Researcher: How can a helix cover exposed hydrophobic side chains while satisfying the charged and polar groups around them? That is the problem posed by this site on phosphoribosylpyrophosphate synthetase from Bacteroidota.

The target sequence is MAQTTPIPQMKTLNACLDKMIEQGYTENFKAENGGLQSLDSNKVYSPRDIKVVNFYRFEGISNPDDNSILYVIETSDGKKGTLIDAYGAYADPAVAKLIVDIDEIQKQEHFSEKH

The starting minibinder is PSEQELDNALLLSLIKLRYYLREARKNPSRRRANRIVDEMERELRELRREFRRYGYSDREIEEQFREARRLMEEIRNA

The two are predicted to dock like this:
């Protein structure tokens, strides 16, 4: 039974990140070469090995850290971590593509189960 | 689904639409743009039904989905 622990309404990226670290999401990820790379281990994961558990958007006019998305990630080998990207015009195209690819894989698996 | 799950689904849709708009501007194709918008319209129609089932009014849904509709229009016109 999955039970989402309520996360307090967080006003900043740093507060949200600290909370995620407390919950065990300590791996630091980046998008690289069509996949997800751990900055801690350098291991690269394909989209099919990645689950985005949650994400949060932070907006602010005068603070660059408030124009971002924090992605909460779990990998098939049991790693838990985060990926941080800008939101909007400065978003990293590699992150956006990765998110789209993960979503497409999930839809393909869901569609196949119904047929 | 919870309010948080609905908000995340809409945010995911917005992330995808922004990616598709960037691709449409980089490599324009009317056929691809129409296909992508048709697919996203189907997804957003289902999501609107979930928002309505949760209890959002038609007015609230229109406000929440305005950005997604704008992005789809931009993709068609890229």
């Amino acid at each position: 039974m999955a039970q989402t622990t309520p996360i307090p309404q967080m006003k900043t990226l740093n507060a949200c990140l600290d909370k995620m670290i407390e919950q065990g999401y300590t791996e630091n990820f980046k998008a690289e070469n069509g996949g997800l790379q751990s900055l801690d281990s350098n291991k690269v994961y394909s989209p099919r090995d990645i689950k985005v558990v949650n994400f949060y958007r932070f907006e602010g006019i005068s603070n660059p850290d408030d124009n971002s998305i924090l992605y909460v990630i779990e990998t098939s080998d049991g790693k838990k971590g985060t990926l941080i990207d800008a939101y909007g015009a400065y978003a990293d195209p590699a992150v956006a593509k990765l998110i789209v690819d993960i979503d497409e894989i999930q839809k393909q698996e869901h569609f196949s189960e119904k047929h | 689904p919870s309010e948080q799950e609905l908000d995340n689904a809409l945010l995911l849709s917005l992330i995808k639409l922004r990616y598709y708009l960037r691709e449409a501007r980089k490599n324009p194709s009317r056929r691809r743009a129409n296909r992508i918008v048709d697919e996203m319209e189907r997804e957003l129609r289902e999501l609107r039904r979930e928002f309505r089932r949760y209890g959002y009014s038609d007015r609230e849904i229109e406000e929440q989905f305005r950005e997604a509709r704008r992005l789809m229009e931009e993709i068609r016109n890229a």

Modeller: The binder's first helix lies across the target's strands, a loop and a helix. Every structure here is computed, and each verdict on binding comes from prediction rather than measurement.

Researcher: The first step changes the binder's K to D at position 16. The lysine touches target V100 and forms a salt bridge with D103, near K107.

Modeller: This is predicted to diminish binding sharply, and no reliable pose emerges. Aspartate probably replaces attraction to D103 with repulsion. The starting design remains the current lead.

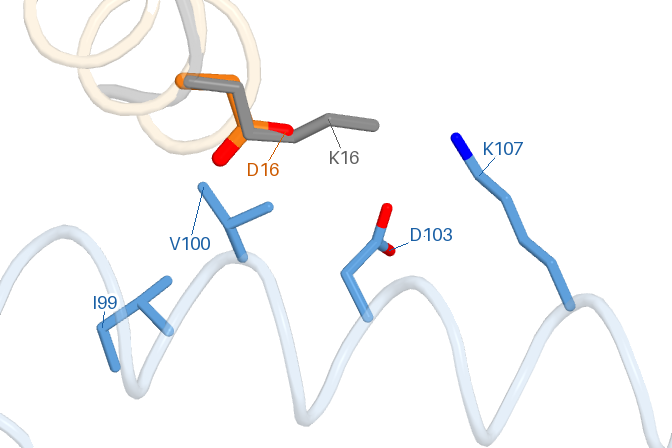
K to D at position 16, overlaid on the earlier pose, with the old side chain gray, the new orange, and target V100, D103 and K107 blue. Only one of the repeated predictions is pictured each time, with dashes for its possible hydrogen bonds; the description keeps to bonds found in a majority of the models.

Researcher: What about L to P at position 12, which rests against target F55?

Modeller: It ranks far lower, with no dependable placement. Proline lacks a backbone NH and likely distorts the helix, so leucine stays.

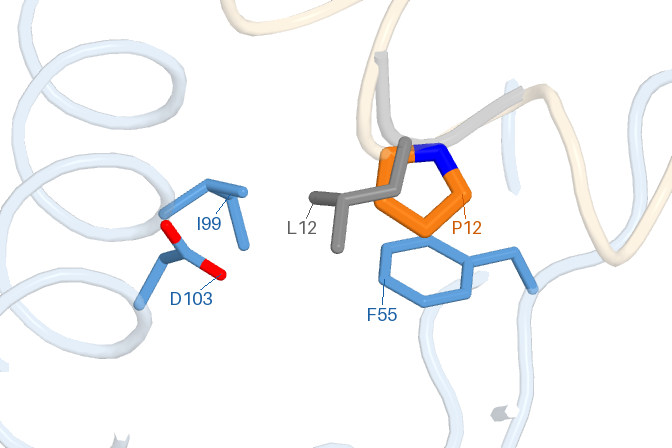
L to P at position 12, with target F55, I99 and D103.

Researcher: And Y to A at position 19? The ring covers target A96, K97 and V100.

Modeller: That is expected to hurt, so tyrosine remains. Alanine only grazes A96 and V100. Binder I15 gains target I99 and binder E67 pairs with target R57, apparently without compensating for the ring.

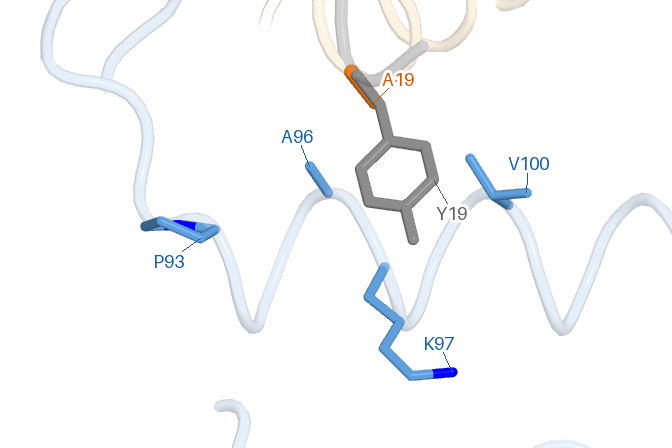
Y to A at position 19, with target A96, K97 and V100.

Researcher: Suppose we combine K to R at position 16 with Y to V at position 19, altering both contacts with that target helix.

Modeller: The pair ranks much lower and is dropped, its pose uncertain. Arginine keeps the charge but changes shape, while valine covers less surface. Either could be responsible.

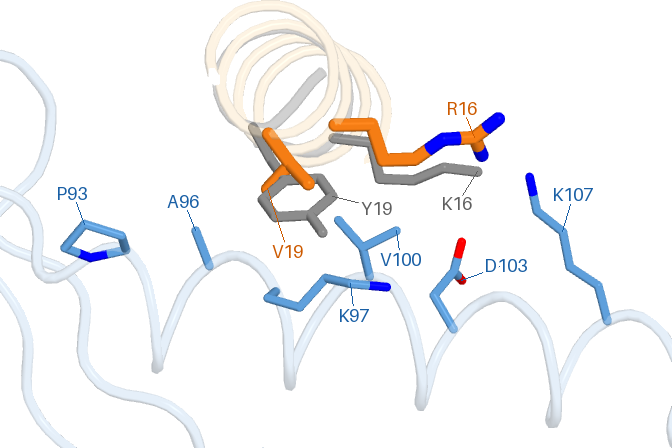
K to R at position 16 and Y to V at position 19, with target A96, V100 and D103.

Researcher: Next come L to Y at position 11 and L to I at position 12. Both leucines touch target F55, and L11 also meets R57 and Y87.

Modeller: Predicted binding is greatly diminished, so both leucines stay. Without a trustworthy pose, crowding by tyrosine or an awkward isoleucine branch are only guesses.

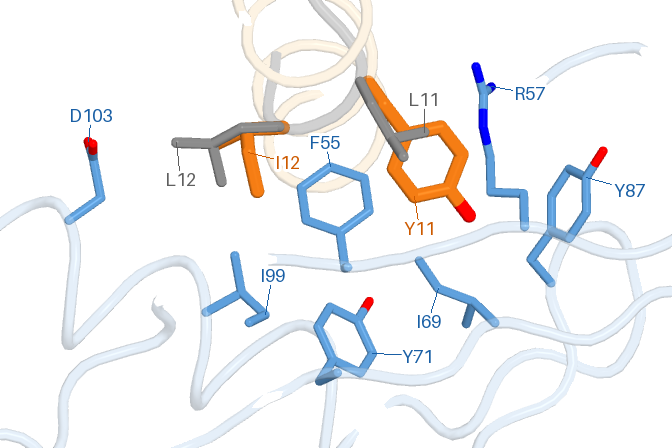
L to Y at position 11 and L to I at position 12, with target F55, R57 and Y87.

Researcher: How does R to H at position 18 fare? Arginine lies against target Y87 and G88, hydrogen bonding to Y87.

Modeller: It ranks higher and becomes the current lead. Histidine keeps the packing without the hydrogen bond. Binder I15 gains target F55 and I99, binder R22 bonds to the backbone of target A89, and binder E43 no longer sits near the like-charged target D103. The compact ring may let the helix settle better.

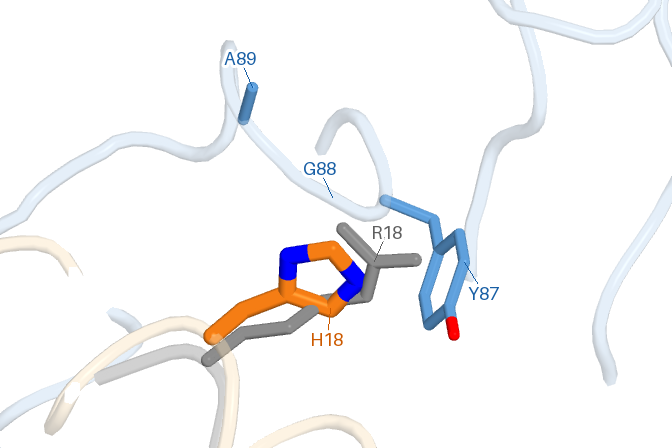
R to H at position 18, with target Y87, G88 and A89.

Researcher: On the binder's third helix, take E to R at position 67. Glutamate pairs with target R57, and both touches and hydrogen bonds to Y87.

Modeller: The reversal is expected to hurt badly and is discarded. Those contacts vanish, and binder I15 loses target F55. The new arginine faces R57, so repulsion is the likely cause.

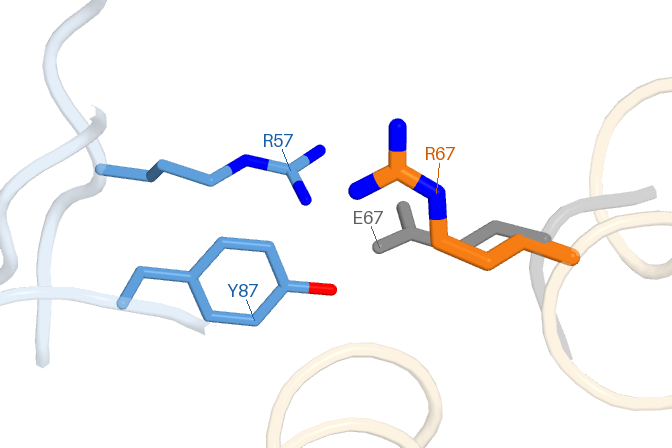
E to R at position 67, with target R57 and Y87.

Researcher: What of K to S at position 16, where lysine still contacts target V100 and D103?

Modeller: Serine ranks far lower, so lysine stays. It hardly reaches V100 and forms no salt bridge, suggesting that reach and positive charge matter here.

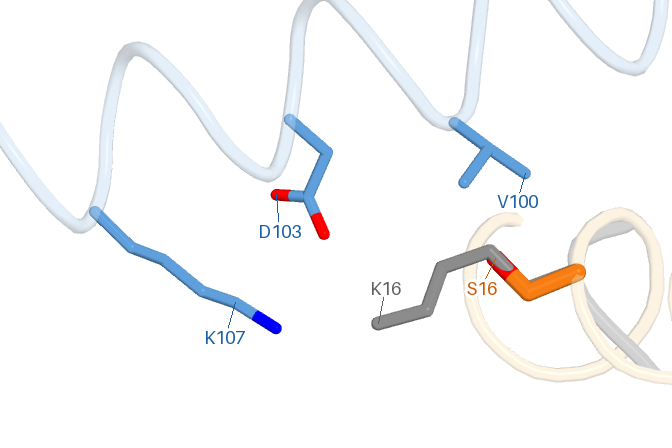
K to S at position 16, with target V100, D103 and K107.

Researcher: Consider L to I at position 11 with K to Y at position 16. Leucine spans target F55, R57 and Y87, while lysine pairs with D103.

Modeller: Together they are predicted to diminish binding heavily, and neither is kept. The pose shifts, and isoleucine retains only F55. Tyrosine touches V100 and hydrogen bonds to D103, but lacks a charge. Binder L14 and R22 lose contacts with the target loop. The blame cannot be divided.

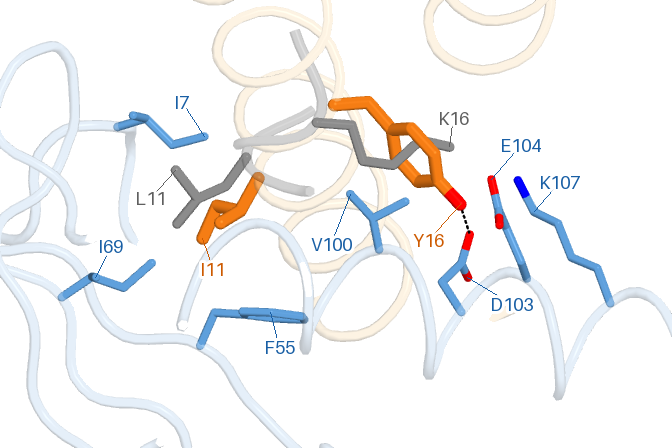
L to I at position 11 and K to Y at position 16, with target F55, V100 and D103.

Researcher: And K to R at position 16 with Y to R at position 19? Both original residues touch target V100.

Modeller: This ranks much lower, gives no credible pose and is set aside. Arginine at 19 might be repelled by target K97, but neither substitution is isolated.

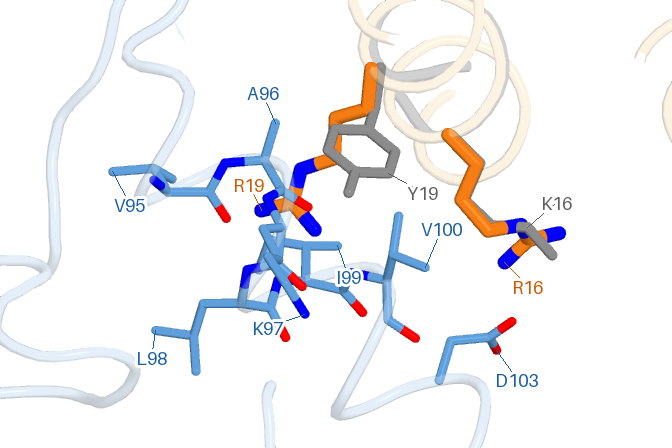
K to R at position 16 and Y to R at position 19, overlaid on the earlier pose, with target K97, V100 and D103.

Researcher: What happens with N to A at position 8? Asparagine hydrogen bonds to target N54 and touches F55.

Modeller: Alanine is expected to hurt severely, leaving the placement unresolved. The amide probably anchors this end of the helix, and it stays.

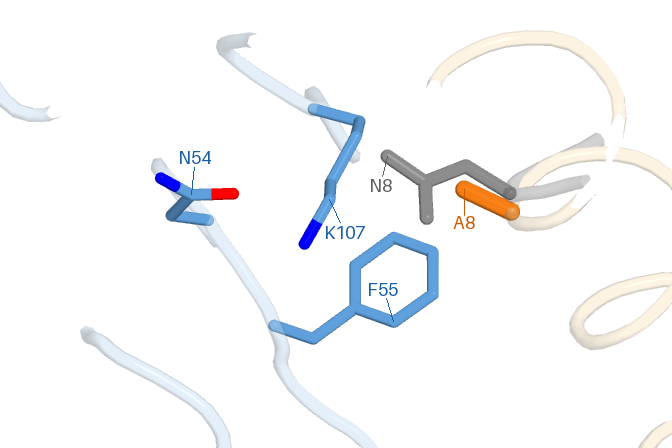
N to A at position 8, with target N54 and F55.

Researcher: Take L to M at position 11, among target F55, R57 and Y87.

Modeller: Methionine is predicted to boost binding and joins the current lead. It keeps those neighbours and adds I69, perhaps because its flexible, unbranched chain reaches further. Binder Q4 also settles against target N54, and binder N8 bonds to the backbone of target F55.

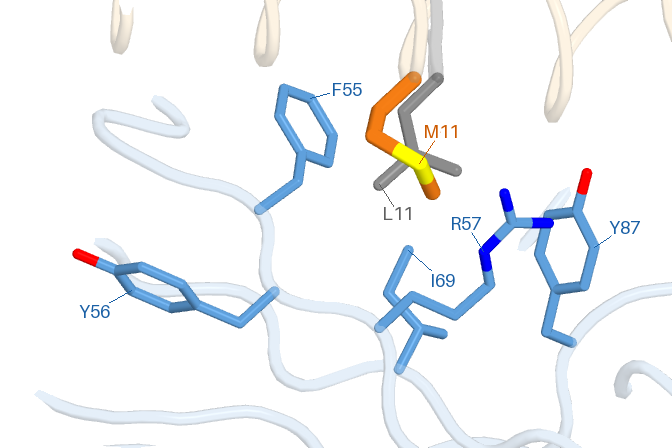
L to M at position 11, with target F55, R57, I69 and Y87.

Researcher: This step pairs I to V at position 15 with Q to K at position 64. Isoleucine touches target F55, I69, Y71 and I99, while glutamine has no persistent partner.

Modeller: The pair ranks higher, and both enter the current lead. Valine retains only I99, lysine makes no lasting target contact, and binder N8 gains packing against target N54. The contacts don't clearly explain the gain, and neither substitution can claim it alone.

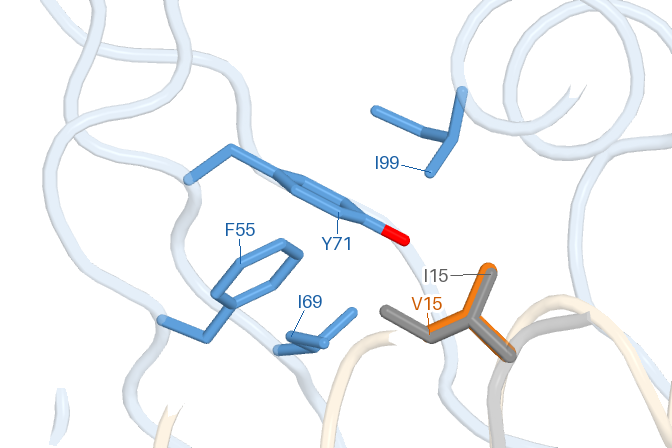
I to V at position 15, with target F55, I69, Y71 and I99.

Researcher: How about N to S at position 8 with E to Q at position 43? Asparagine now bonds to target N54 and the backbone of V53 and F55. Glutamate, on the second helix, pairs with target K107.

Modeller: They are expected to hurt substantially and are left out. Serine keeps the N54 bond but misses the backbone, and glutamine merely brushes K107. Either loss could matter.

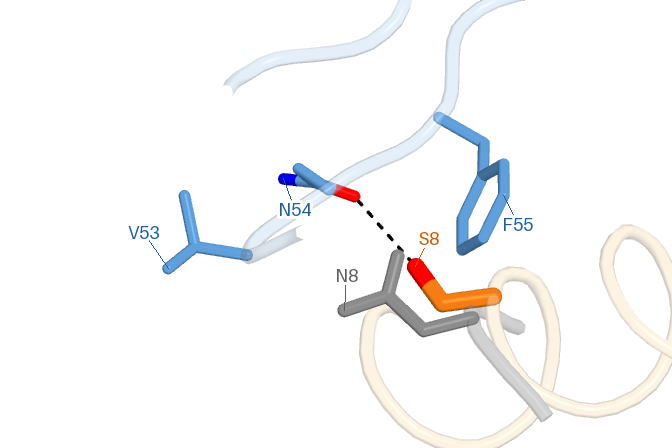
N to S at position 8, with target V53, N54 and F55.

Researcher: And Y to A at position 19 with E to W at position 43? These contact the target's A96, K97 and V100 patch and K107, respectively.

Modeller: That design ranks far below the current lead, which stands. Alanine scarcely meets A96, tryptophan finds no stable partner, and binder Q4 and N8 lose some strand contacts. Alanine alone ranks lower in an earlier background, so tryptophan need not explain everything.

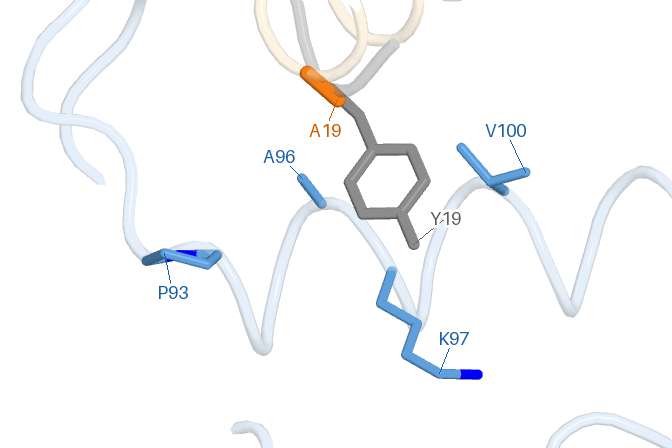
Y to A at position 19, with target A96, K97 and V100.

Researcher: What about Y to R at position 20, which only skims target V100 and E104?

Modeller: It is predicted to diminish binding markedly, so tyrosine stays. Arginine does form a salt bridge with E104, and the contacts leave the drop unexplained.

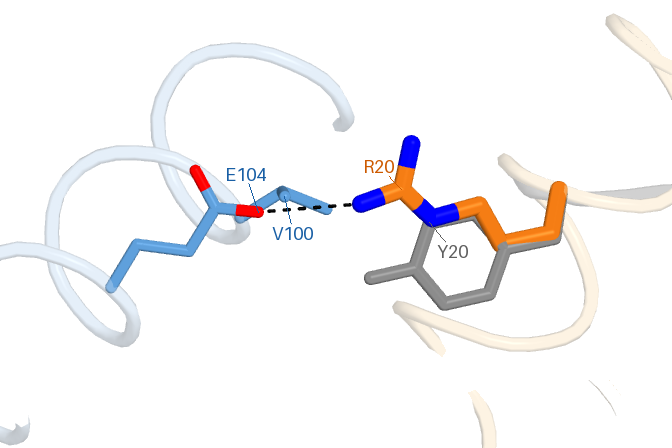
Y to R at position 20, with target V100 and E104.

Researcher: Consider N to I at position 8, where the amide bonds along the target strand from V53 to F55.

Modeller: Isoleucine ranks much lower and is not adopted. It packs against that stretch without hydrogen bonding, and nearby contacts rearrange, with binder M11 losing target R57 and binder L12 losing F55. Hydrophobic contact seems a poor replacement for the amide.

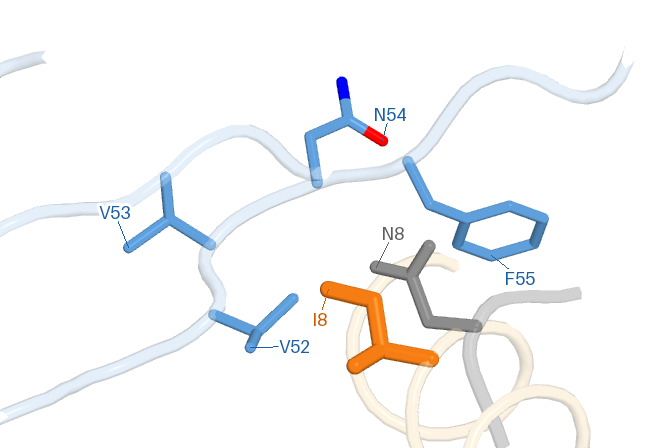
N to I at position 8, with target V53, N54 and F55.

Researcher: And Q to N at position 4? Glutamine lies against target N54 and hydrogen bonds to it.

Modeller: This is expected to hurt, so glutamine remains. The bond survives, but neither this residue nor binder N8 still packs against N54, plausibly because the shorter chain fits less snugly.

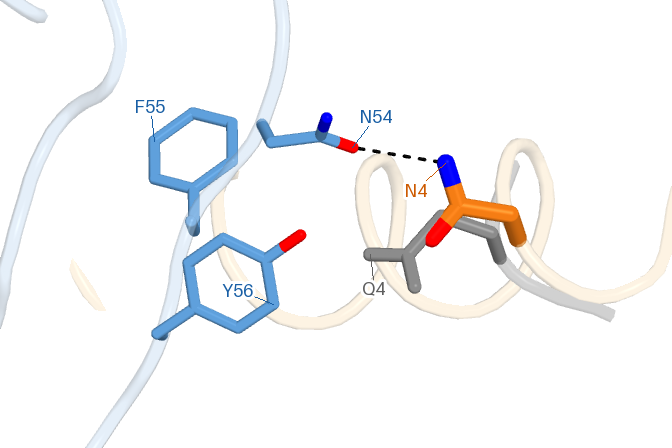
Q to N at position 4, with target N54, F55 and Y56.

Researcher: Which design is best overall?

Modeller: The one carrying M11, V15, H18 and K64. It ranks far higher than the start, with a confidently predicted interface.

Its sequence is PSEQELDNALMLSLVKLHYYLREARKNPSRRRANRIVDEMERELRELRREFRRYGYSDREIEEKFREARRLMEEIRNA

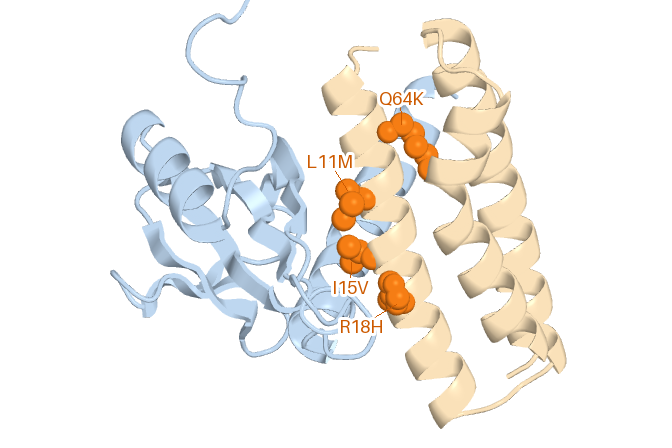
The final complex, with the target pale blue, the binder pale orange and changed side chains as orange spheres.

Researcher: What does this target want from a binder?

Modeller: Along the target's strands, the predictions favor binder amides Q4 and N8 for hydrogen bonding, followed by hydrophobic M11 and L12 against target F55. Binder V15 meets target I99, though its advantage is seen only alongside K64. At the target loop, they favor a compact H18 against Y87 and G88, with binder R22 bonding to the backbone.

Over the target helix, they favor a broad ring at binder position 19 and lysine at 16, paired with target D103. Binder E67 supplies a negative charge for target R57. Binder E43 does likewise for K107, though it is never changed alone.

They argue against reversing the charges at 16 or 67, putting proline at 12, stripping the ring from 19 or replacing the amide at 8. A new salt bridge, as at position 20, does not by itself improve predicted binding.